Interviewer: What is the target?

Designer: A DUF892 family protein from Alphaproteobacteria, possibly just one domain of it.

Interviewer: Here is the target sequence: MSTGTSDLSALLSTCLEDLYAGRCLAAEALPPIGASVGKQLSDAVNAIAQAYRDQARDIGSLEDIVDPADNLWMAGIMRDARRDTETINAGALRDIAIIGAVRKALVADEVSLEAAVAIAQRLERHRVHDALKAMQSYARTTDDQFRDLLYAMTTGTA

And the starting minibinder: SEEAEKLNEETRKLAIFAYQVFADQDMPDAERAKKKQEIKDSIDELYKLSGGDKKLRGAALNAQEVHKNAKVKDEDKAIGLFFAISNVAAAIV

Computed backbone of the complex, before any changes:
């Protein structure tokens, strides 16, 4: 790479601002979405919302976030989930829709974090890198859980 | 390790199986009782295998508690038990 360290640093800062904005948005949007489903799924959705609040706080401790940009990707995911809570009756079908929405958010996280982790590694920003890797691991593990739940719900012995 | 990866995969399958057994309203009572016992035995085995790993042991204990909670109907436990066992799998790494 011949663009220099300062260009990569600027890109990392942009990545952190986008990650921060998405986490704040999802943390605010997920609790009312979770309230629309049964308690045990609601508890899982609220745990993700709390994880996003914690991750936003962690990102803020790594970088001054002066004016977080809109995260249109996450906004679209959350808007669709909210529409589903309003248009699909409570029950298994709503649960499936909400599981899908959570999975979309977590997969978007995996994609965004992969780039940010790589940049932080190249810049030898070890504290940033380690924090982002932990967030990446959380997203993968949580998506695996929601994938397995969707499988369990759709392949039952009925 | 290969051993940990295998145990993780088996535990994830156990979580799926537990959901399906507890959520199935049409399963005959004798079959349900047998499968619920198999699930309990598997969770108990995970607890025994945890050894001194506090994270894994705590997750296995929580799964045991969710399974044995008599105050909640089986179908109302299904998702909670799924996540309890899935958290055991996550603790295996």
């Amino acid at each position: 790479m011949s663009t220099g360290t300062s260009d990569l640093s600027a890109l990392l800062s942009t990545c952190l601002e986008d990650l921060y904005a998405g986490r704040c948005l999802a943390a605010e949007a997920l609790p009312p979405i979770g309230a629309s489903v049964g308690k045990q799924l609601s508890d899982a959705v609220n745990a993700i919302a709390q994880a996003y609040r914690d991750q936003a706080r962690d990102i803020g401790s790594l970088e001054d976030i002066v004016d977080p940009a809109d995260n249109l990707w996450m906004a679209g995911i959350m808007r669709d989930a909210r529409r589903d809570t309003e248009t699909i009756n409570a029950g298994a079908l709503r649960d499936i829709a909400i599981i899908g929405a959570v999975r979309k958010a977590l997969v978007a996280d995996e994609v965004s974090l992969e780039a940010a982790v790589a940049i932080a590694q190249r810049l030898e920003r070890h504290r940033v890198h380690d924090a982002l890797k932990a967030m990446q691991s959380y997203a993968r593990t949580t998506d695996d859980q929601f994938r397995d739940l969707l499988y369990a719900m759709t392949t039952g012995t009925a | 390790s290969e051993e940990a990866e295998k145990l993780n995969e088996e535990t994830r399958k156990l979580a799926i199986f537990a959901y399906q057994v507890f959520a199935d309203q049409d399963m005959p009572d004798a079959e349900r009782a047998k499968k619920k016992q198999e699930i309990k035995d598997s969770i108990d085995e995970l607890y025994k295998l945890s050894g001194g790993d506090k994270k894994l042991r705590g997750a296995a204990l929580n799964a045991q508690e969710v399974h044995k909670n008599a105050k909640v109907k089986d179908e109302d436990k299904a998702i909670g038990l799924f996540f309890a066992i899935s958290n055991v799998a996550a603790a295996i790494v």

Where does it sit?

Designer: Binder helices 1 and 4 lie on a mostly helical site, around target residues Gln40 to Ala44 and Asp144 to Thr155. All structures and binding effects here are computed, not measured, and may be mistaken.

Interviewer: What does R12K do in helix 1?

Designer: It is predicted to be neutral. Binder Arg12 forms a salt bridge with target Asp148. Lysine pairs with target Asp144 instead, though near the positive Arg147. Apparently either cation suits this acidic patch. The starting design remains the reference.

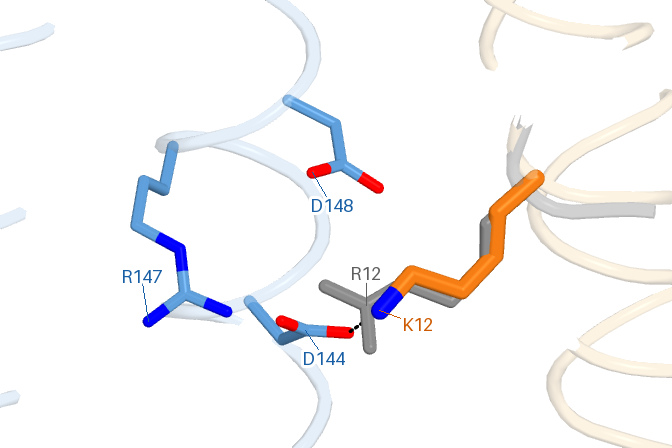
R12K near target Asp144, Arg147 and Asp148, with the old side chain gray, the new one orange and target residues blue. The close-ups each come from a single predicted structure, whose polar contacts are dashed; only those that persist from model to model count as bonds in the text.

Interviewer: And Y19M with F82M?

Designer: The pair is predicted to destabilize the complex greatly. Binder Tyr19 covers target Leu149, Ala152 and Met153, while Phe82, in helix 4, rests against target Gln145, Asp148 and Leu149. The variant cannot be placed reliably. Flexible methionines may substitute poorly for broad rings, but the edits' effects can't be separated.

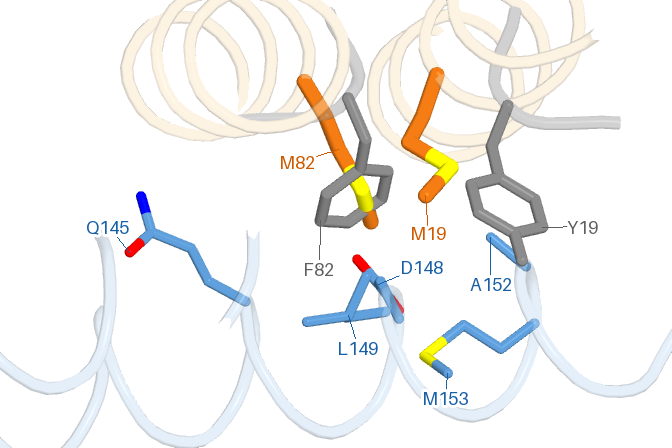
F82M and Y19M with target Gln145, Asp148, Leu149, Ala152 and Met153.

Interviewer: What about K77D with F82D?

Designer: They are expected to hurt badly, leaving the binder's position uncertain. Its Lys77 only grazes target Gln40, whereas Phe82 is central. Aspartate at 82 would put a negative charge beside target Asp148 and the greasy Leu149, making it the likelier culprit.

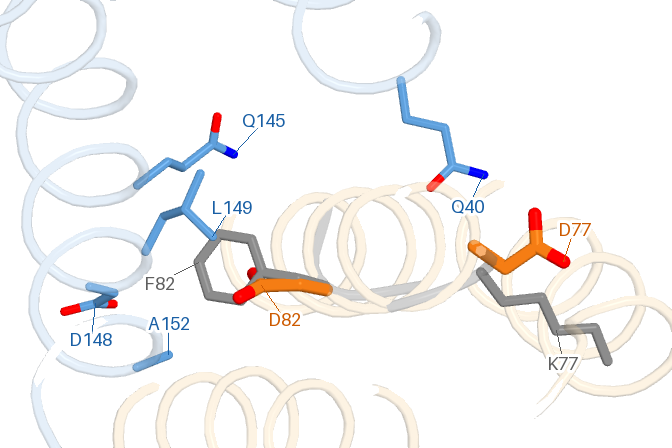
F82D and K77D overlaid on the reference pose, near target Gln40, Asp148 and Leu149.

Interviewer: How does F83I fare?

Designer: The modelled interface deteriorates sharply. Binder Phe83 nestles among target Ala44, Phe146 and Leu149; isoleucine merely brushes target Gln40 and Ala44. Both are hydrophobic, so the ring's reach and shape probably matter.

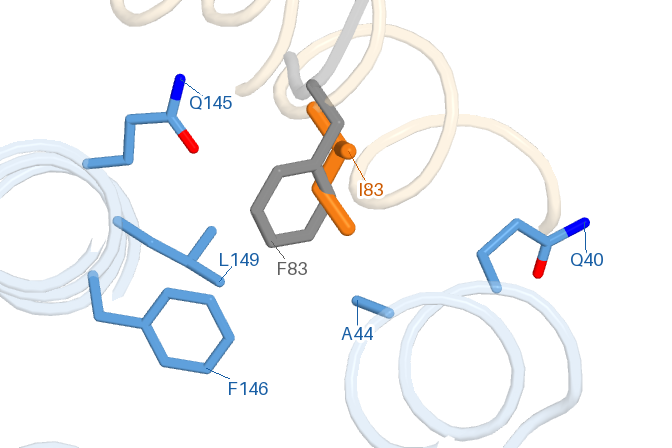
F83I with target Gln40, Ala44, Phe146 and Leu149.

Interviewer: D24N with I79W?

Designer: Together they are predicted to be strongly deleterious. In a binder loop, position 24 loses a faint contact with target Thr157. Tryptophan keeps Ile79's contacts with target Gln40 and Leu41 and adds Leu149 and Met153, but binder Gly80 loses its backbone hydrogen bond to Gln40. The bulk may disturb the fit despite touching more.

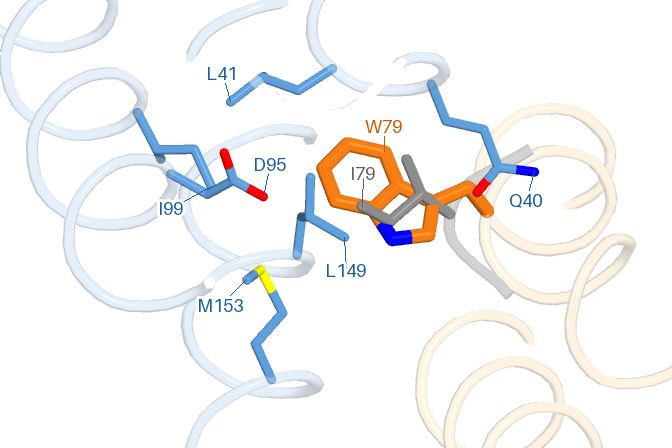
I79W with target Gln40, Leu41, Leu149 and Met153.

Interviewer: What happens with K13Q and A90V?

Designer: The modelled interface improves. Binder position 13 has no lasting target contact either way. In helix 4, Ala90 hardly reaches target Thr141, whereas valine settles against it, and binder Ser86 gains a hydrogen bond to target Gln145. Valine plausibly fills a gap, though neither edit is isolated. This variant becomes the reference.

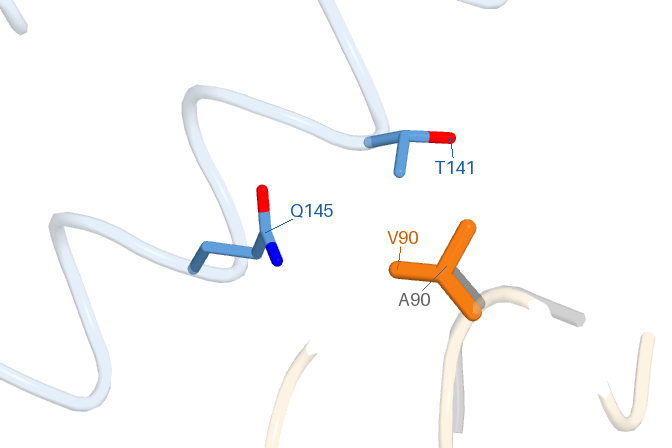
A90V with target Thr141 and Gln145.

Interviewer: And R12H with A78Q?

Designer: This variant is expected to hurt considerably. Arg12's salt bridge to target Asp148 becomes a hydrogen bond from histidine, which is shorter and usually uncharged. Binder Gln78 skims target Gln40, which alanine did not. Lost charge pairing is a plausible cause, but either edit could contribute.

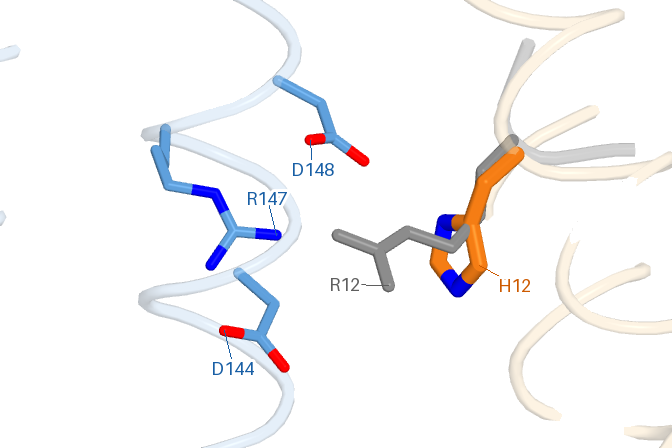
R12H with target Asp144, Arg147 and Asp148.

Interviewer: What about K36I, in helix 2?

Designer: It is predicted to destabilize the complex severely. Binder Lys36 has no persistent contact with the target, yet the variant finds no dependable placement. The contacts don't explain this.

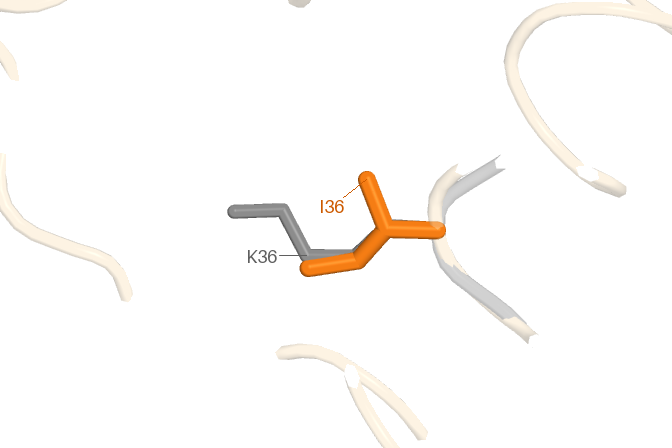
K36I overlaid on the reference pose, with no target residue close enough to draw.

Interviewer: And D24L?

Designer: That edit is predicted to be deleterious. In this reference, binder Asp24 hydrogen-bonds to target Thr157. Leucine's side chain cannot, and only grazes it. The bond from binder Gly80 to target Gln40 also disappears. Aspartate may help hold this loop against the target.

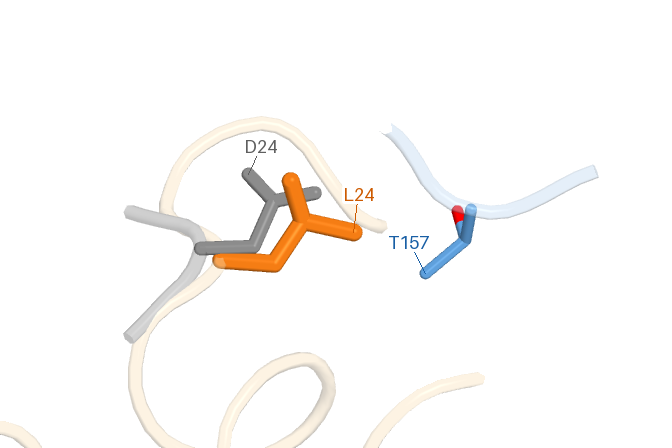
D24L with target Thr157.

Interviewer: What does K77D do alone?

Designer: It is predicted to stabilize the complex. Neither side chain at 77 holds a target contact, so the effect seems indirect. Binder Asp76 now leans on target Lys39 and hydrogen-bonds to its backbone, although Gly80's bond to target Gln40 goes and binder Glu75 nears the like-charged target Asp95. Aspartate may help settle this end of helix 4. The result also casts further suspicion on F82D in the earlier pair. K77D joins the reference.

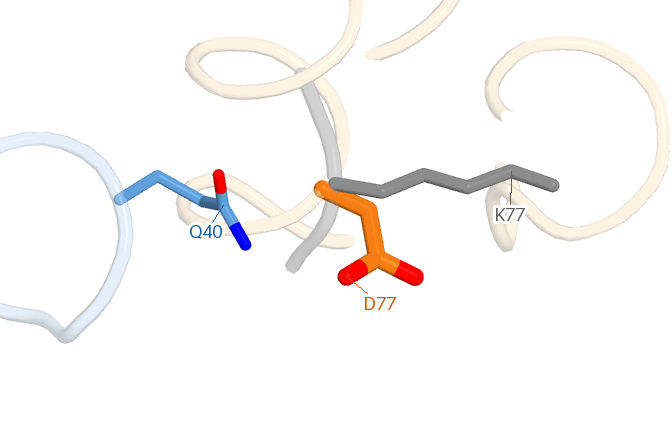
K77D with target Gln40.

Interviewer: A30D with V90T?

Designer: The modelled interface is essentially unchanged in quality. Binder position 30, in helix 2, stays clear of the target. Threonine at 90 keeps valine's contact with target Thr141 but not Gln145, so a similar branched shape seems sufficient. Neither edit is kept.

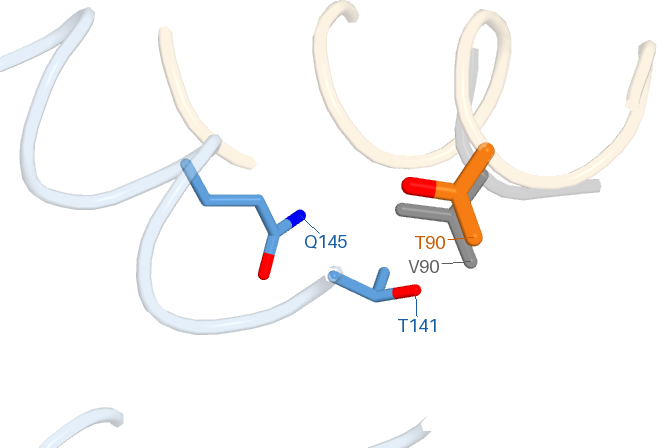
V90T with target Thr141 and Gln145.

Interviewer: How about L49K?

Designer: It is expected neither to help nor to hurt. Neither side chain at this helix 2 position engages the target, which may explain the tolerance. The reference stands.

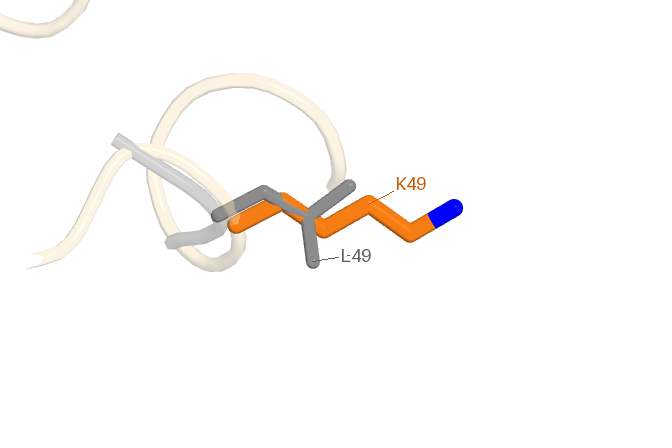
L49K, with no target residue near enough to show.

Interviewer: And I79E with F83D?

Designer: A heavily deleterious effect is predicted, with no trustworthy pose. Binder Ile79 and Phe83 together cover target Leu41, Ala44, Phe146 and Leu149. Burying carboxylates there would probably strip them of water without offering a countercharge.

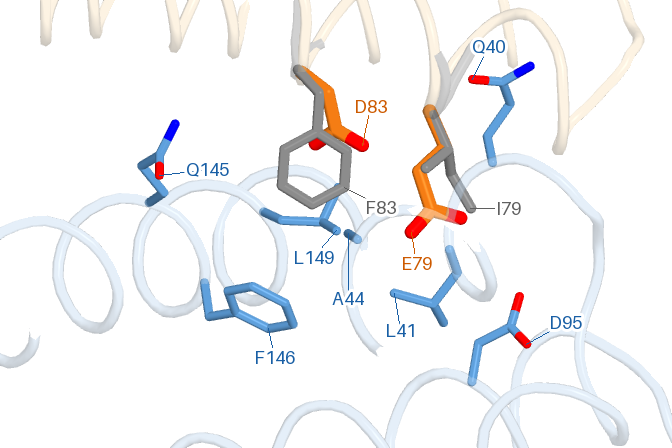
F83D and I79E overlaid on the reference pose, near target Leu41, Ala44, Phe146 and Leu149.

Interviewer: What does K35I do?

Designer: The prediction is neutral, so the reference stays. Binder position 35 makes no regular target contact before or after. The same substitution fared very differently at 36, so lacking contacts doesn't guarantee tolerance.

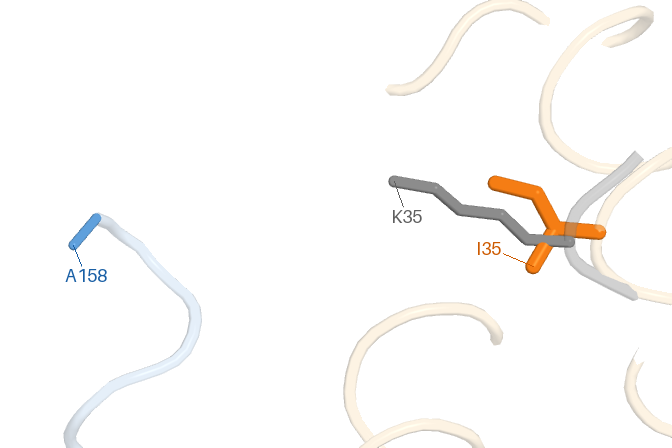
K35I with target Ala158.

Interviewer: R12S with E75Q?

Designer: The modelled interface deteriorates drastically, and the binder adopts another pose. Its Ser12 meets target Ala115, and its Gln75 brushes target Ala10. The like-charge pairing with target Asp95 is gone, but so is the salt bridge to Asp148. Losing that anchor may permit the move, though the edits aren't separated.

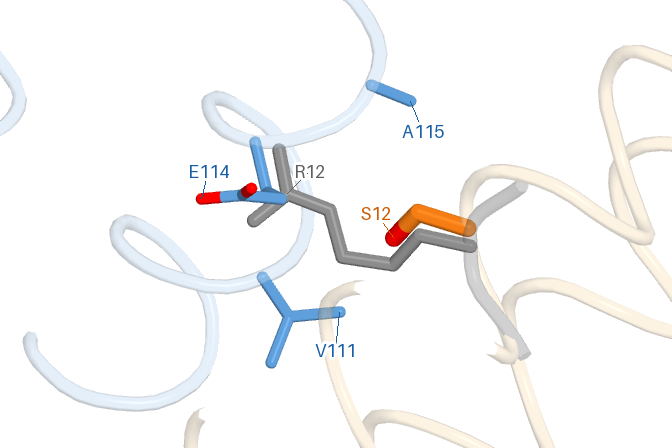
R12S near target Val111, Glu114 and Ala115, with the reference overlaid on the variant's pose.

Interviewer: What about Y19W with F83L?

Designer: They are expected to hurt a great deal. Binder Trp19 keeps target Ala152 and Met153 but loses Leu149, while Leu83, like isoleucine earlier, only skims target Gln40 and Ala44. Binder Ile16 loses target Tyr151, and binder Gln20 loses target Ala152. New contacts with target Gly38 and Met153 apparently don't compensate.

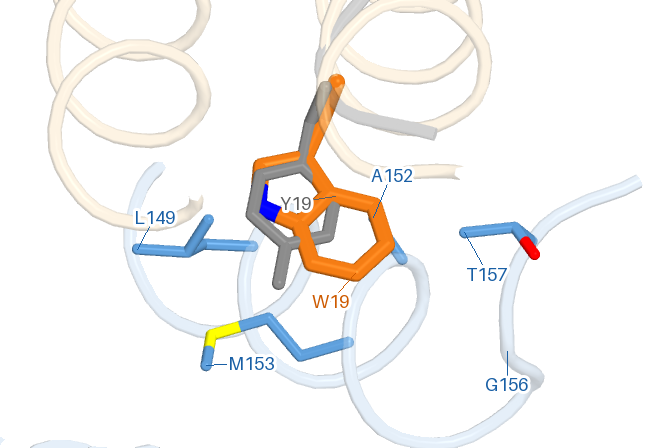
Y19W with target Leu149, Ala152 and Met153.

Interviewer: And Y19E with D76L?

Designer: These are predicted to destabilize the complex markedly, and no reliable pose emerges. Glutamate would bring charge to the hydrophobic target surface beneath binder Tyr19. Leucine's side chain cannot reproduce Asp76's hydrogen bonds to the backbone of target Lys39 and Gln40. Either loss could matter.

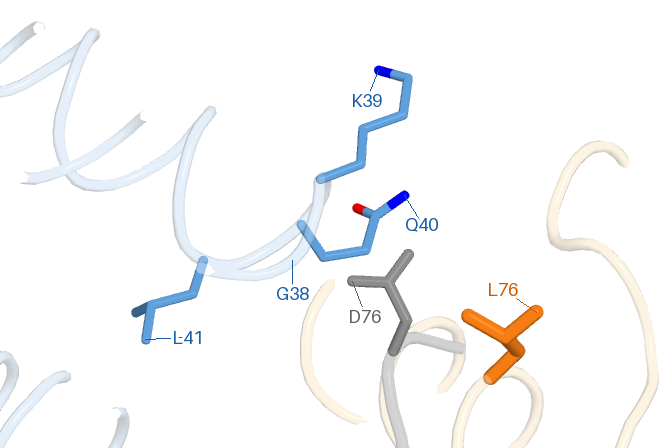
D76L overlaid on the reference pose, near target Gly38, Lys39, Gln40 and Leu41.

Interviewer: How does E75Y with F83E fare?

Designer: The combination is predicted to be highly deleterious, with the binder's placement unresolved. Tyrosine removes a negative charge near target Asp95, but glutamate replaces the ring contacting target Ala44, Phe146 and Leu149. Given the earlier variants, position 83 is the stronger suspect.

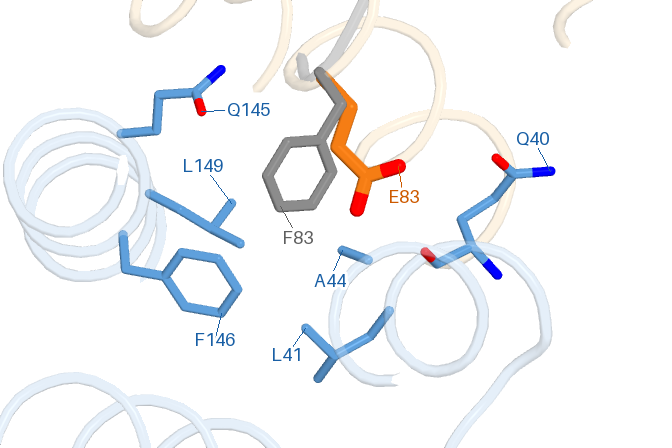
F83E overlaid on the reference pose, near target Ala44, Phe146 and Leu149.

Interviewer: Which design comes out best overall?

Designer: The one carrying K13Q, A90V and K77D. Its interface is confidently modelled and predicted to be far better than the starting one.

Its sequence is: SEEAEKLNEETRQLAIFAYQVFADQDMPDAERAKKKQEIKDSIDELYKLSGGDKKLRGAALNAQEVHKNAKVKDEDDAIGLFFAISNVAVAIV

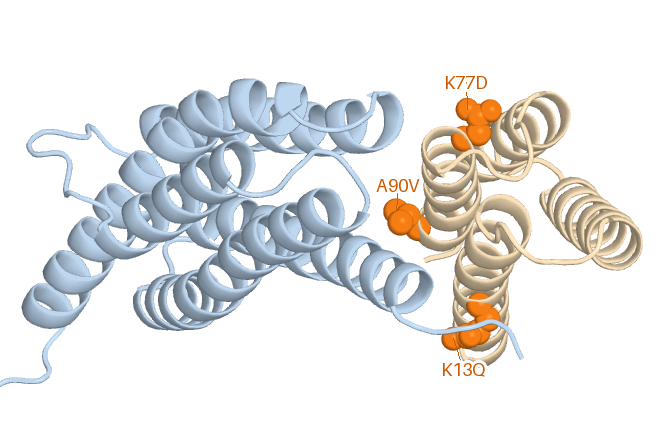
The final complex, with the target pale blue, the binder pale orange and changed side chains as orange spheres.

Interviewer: So what does this target want from a binder?

Designer: The predictions favor a hydrophobic center, with binder Tyr19, Ile79, Phe82 and Phe83 surrounding target Leu149, and Ile16 alongside. The case for a ring is clearest at 83, the only one of these changed alone.

At the rim, they favor a long cation at binder position 12 for target Asp144 or Asp148, Asp24 near target Thr157, and Asp76 against the target's Lys39 and Gln40 backbone, helped by aspartate at 77. A small branched residue suits 90, by target Thr141. Binder Gln20, Ser86 and Asn87 supply hydrogen bonds, though none is varied here.

They disfavor acidic residues in the center, aliphatic replacements for Phe83, isoleucine at 36 and, less certainly, tryptophan at 19 or 79.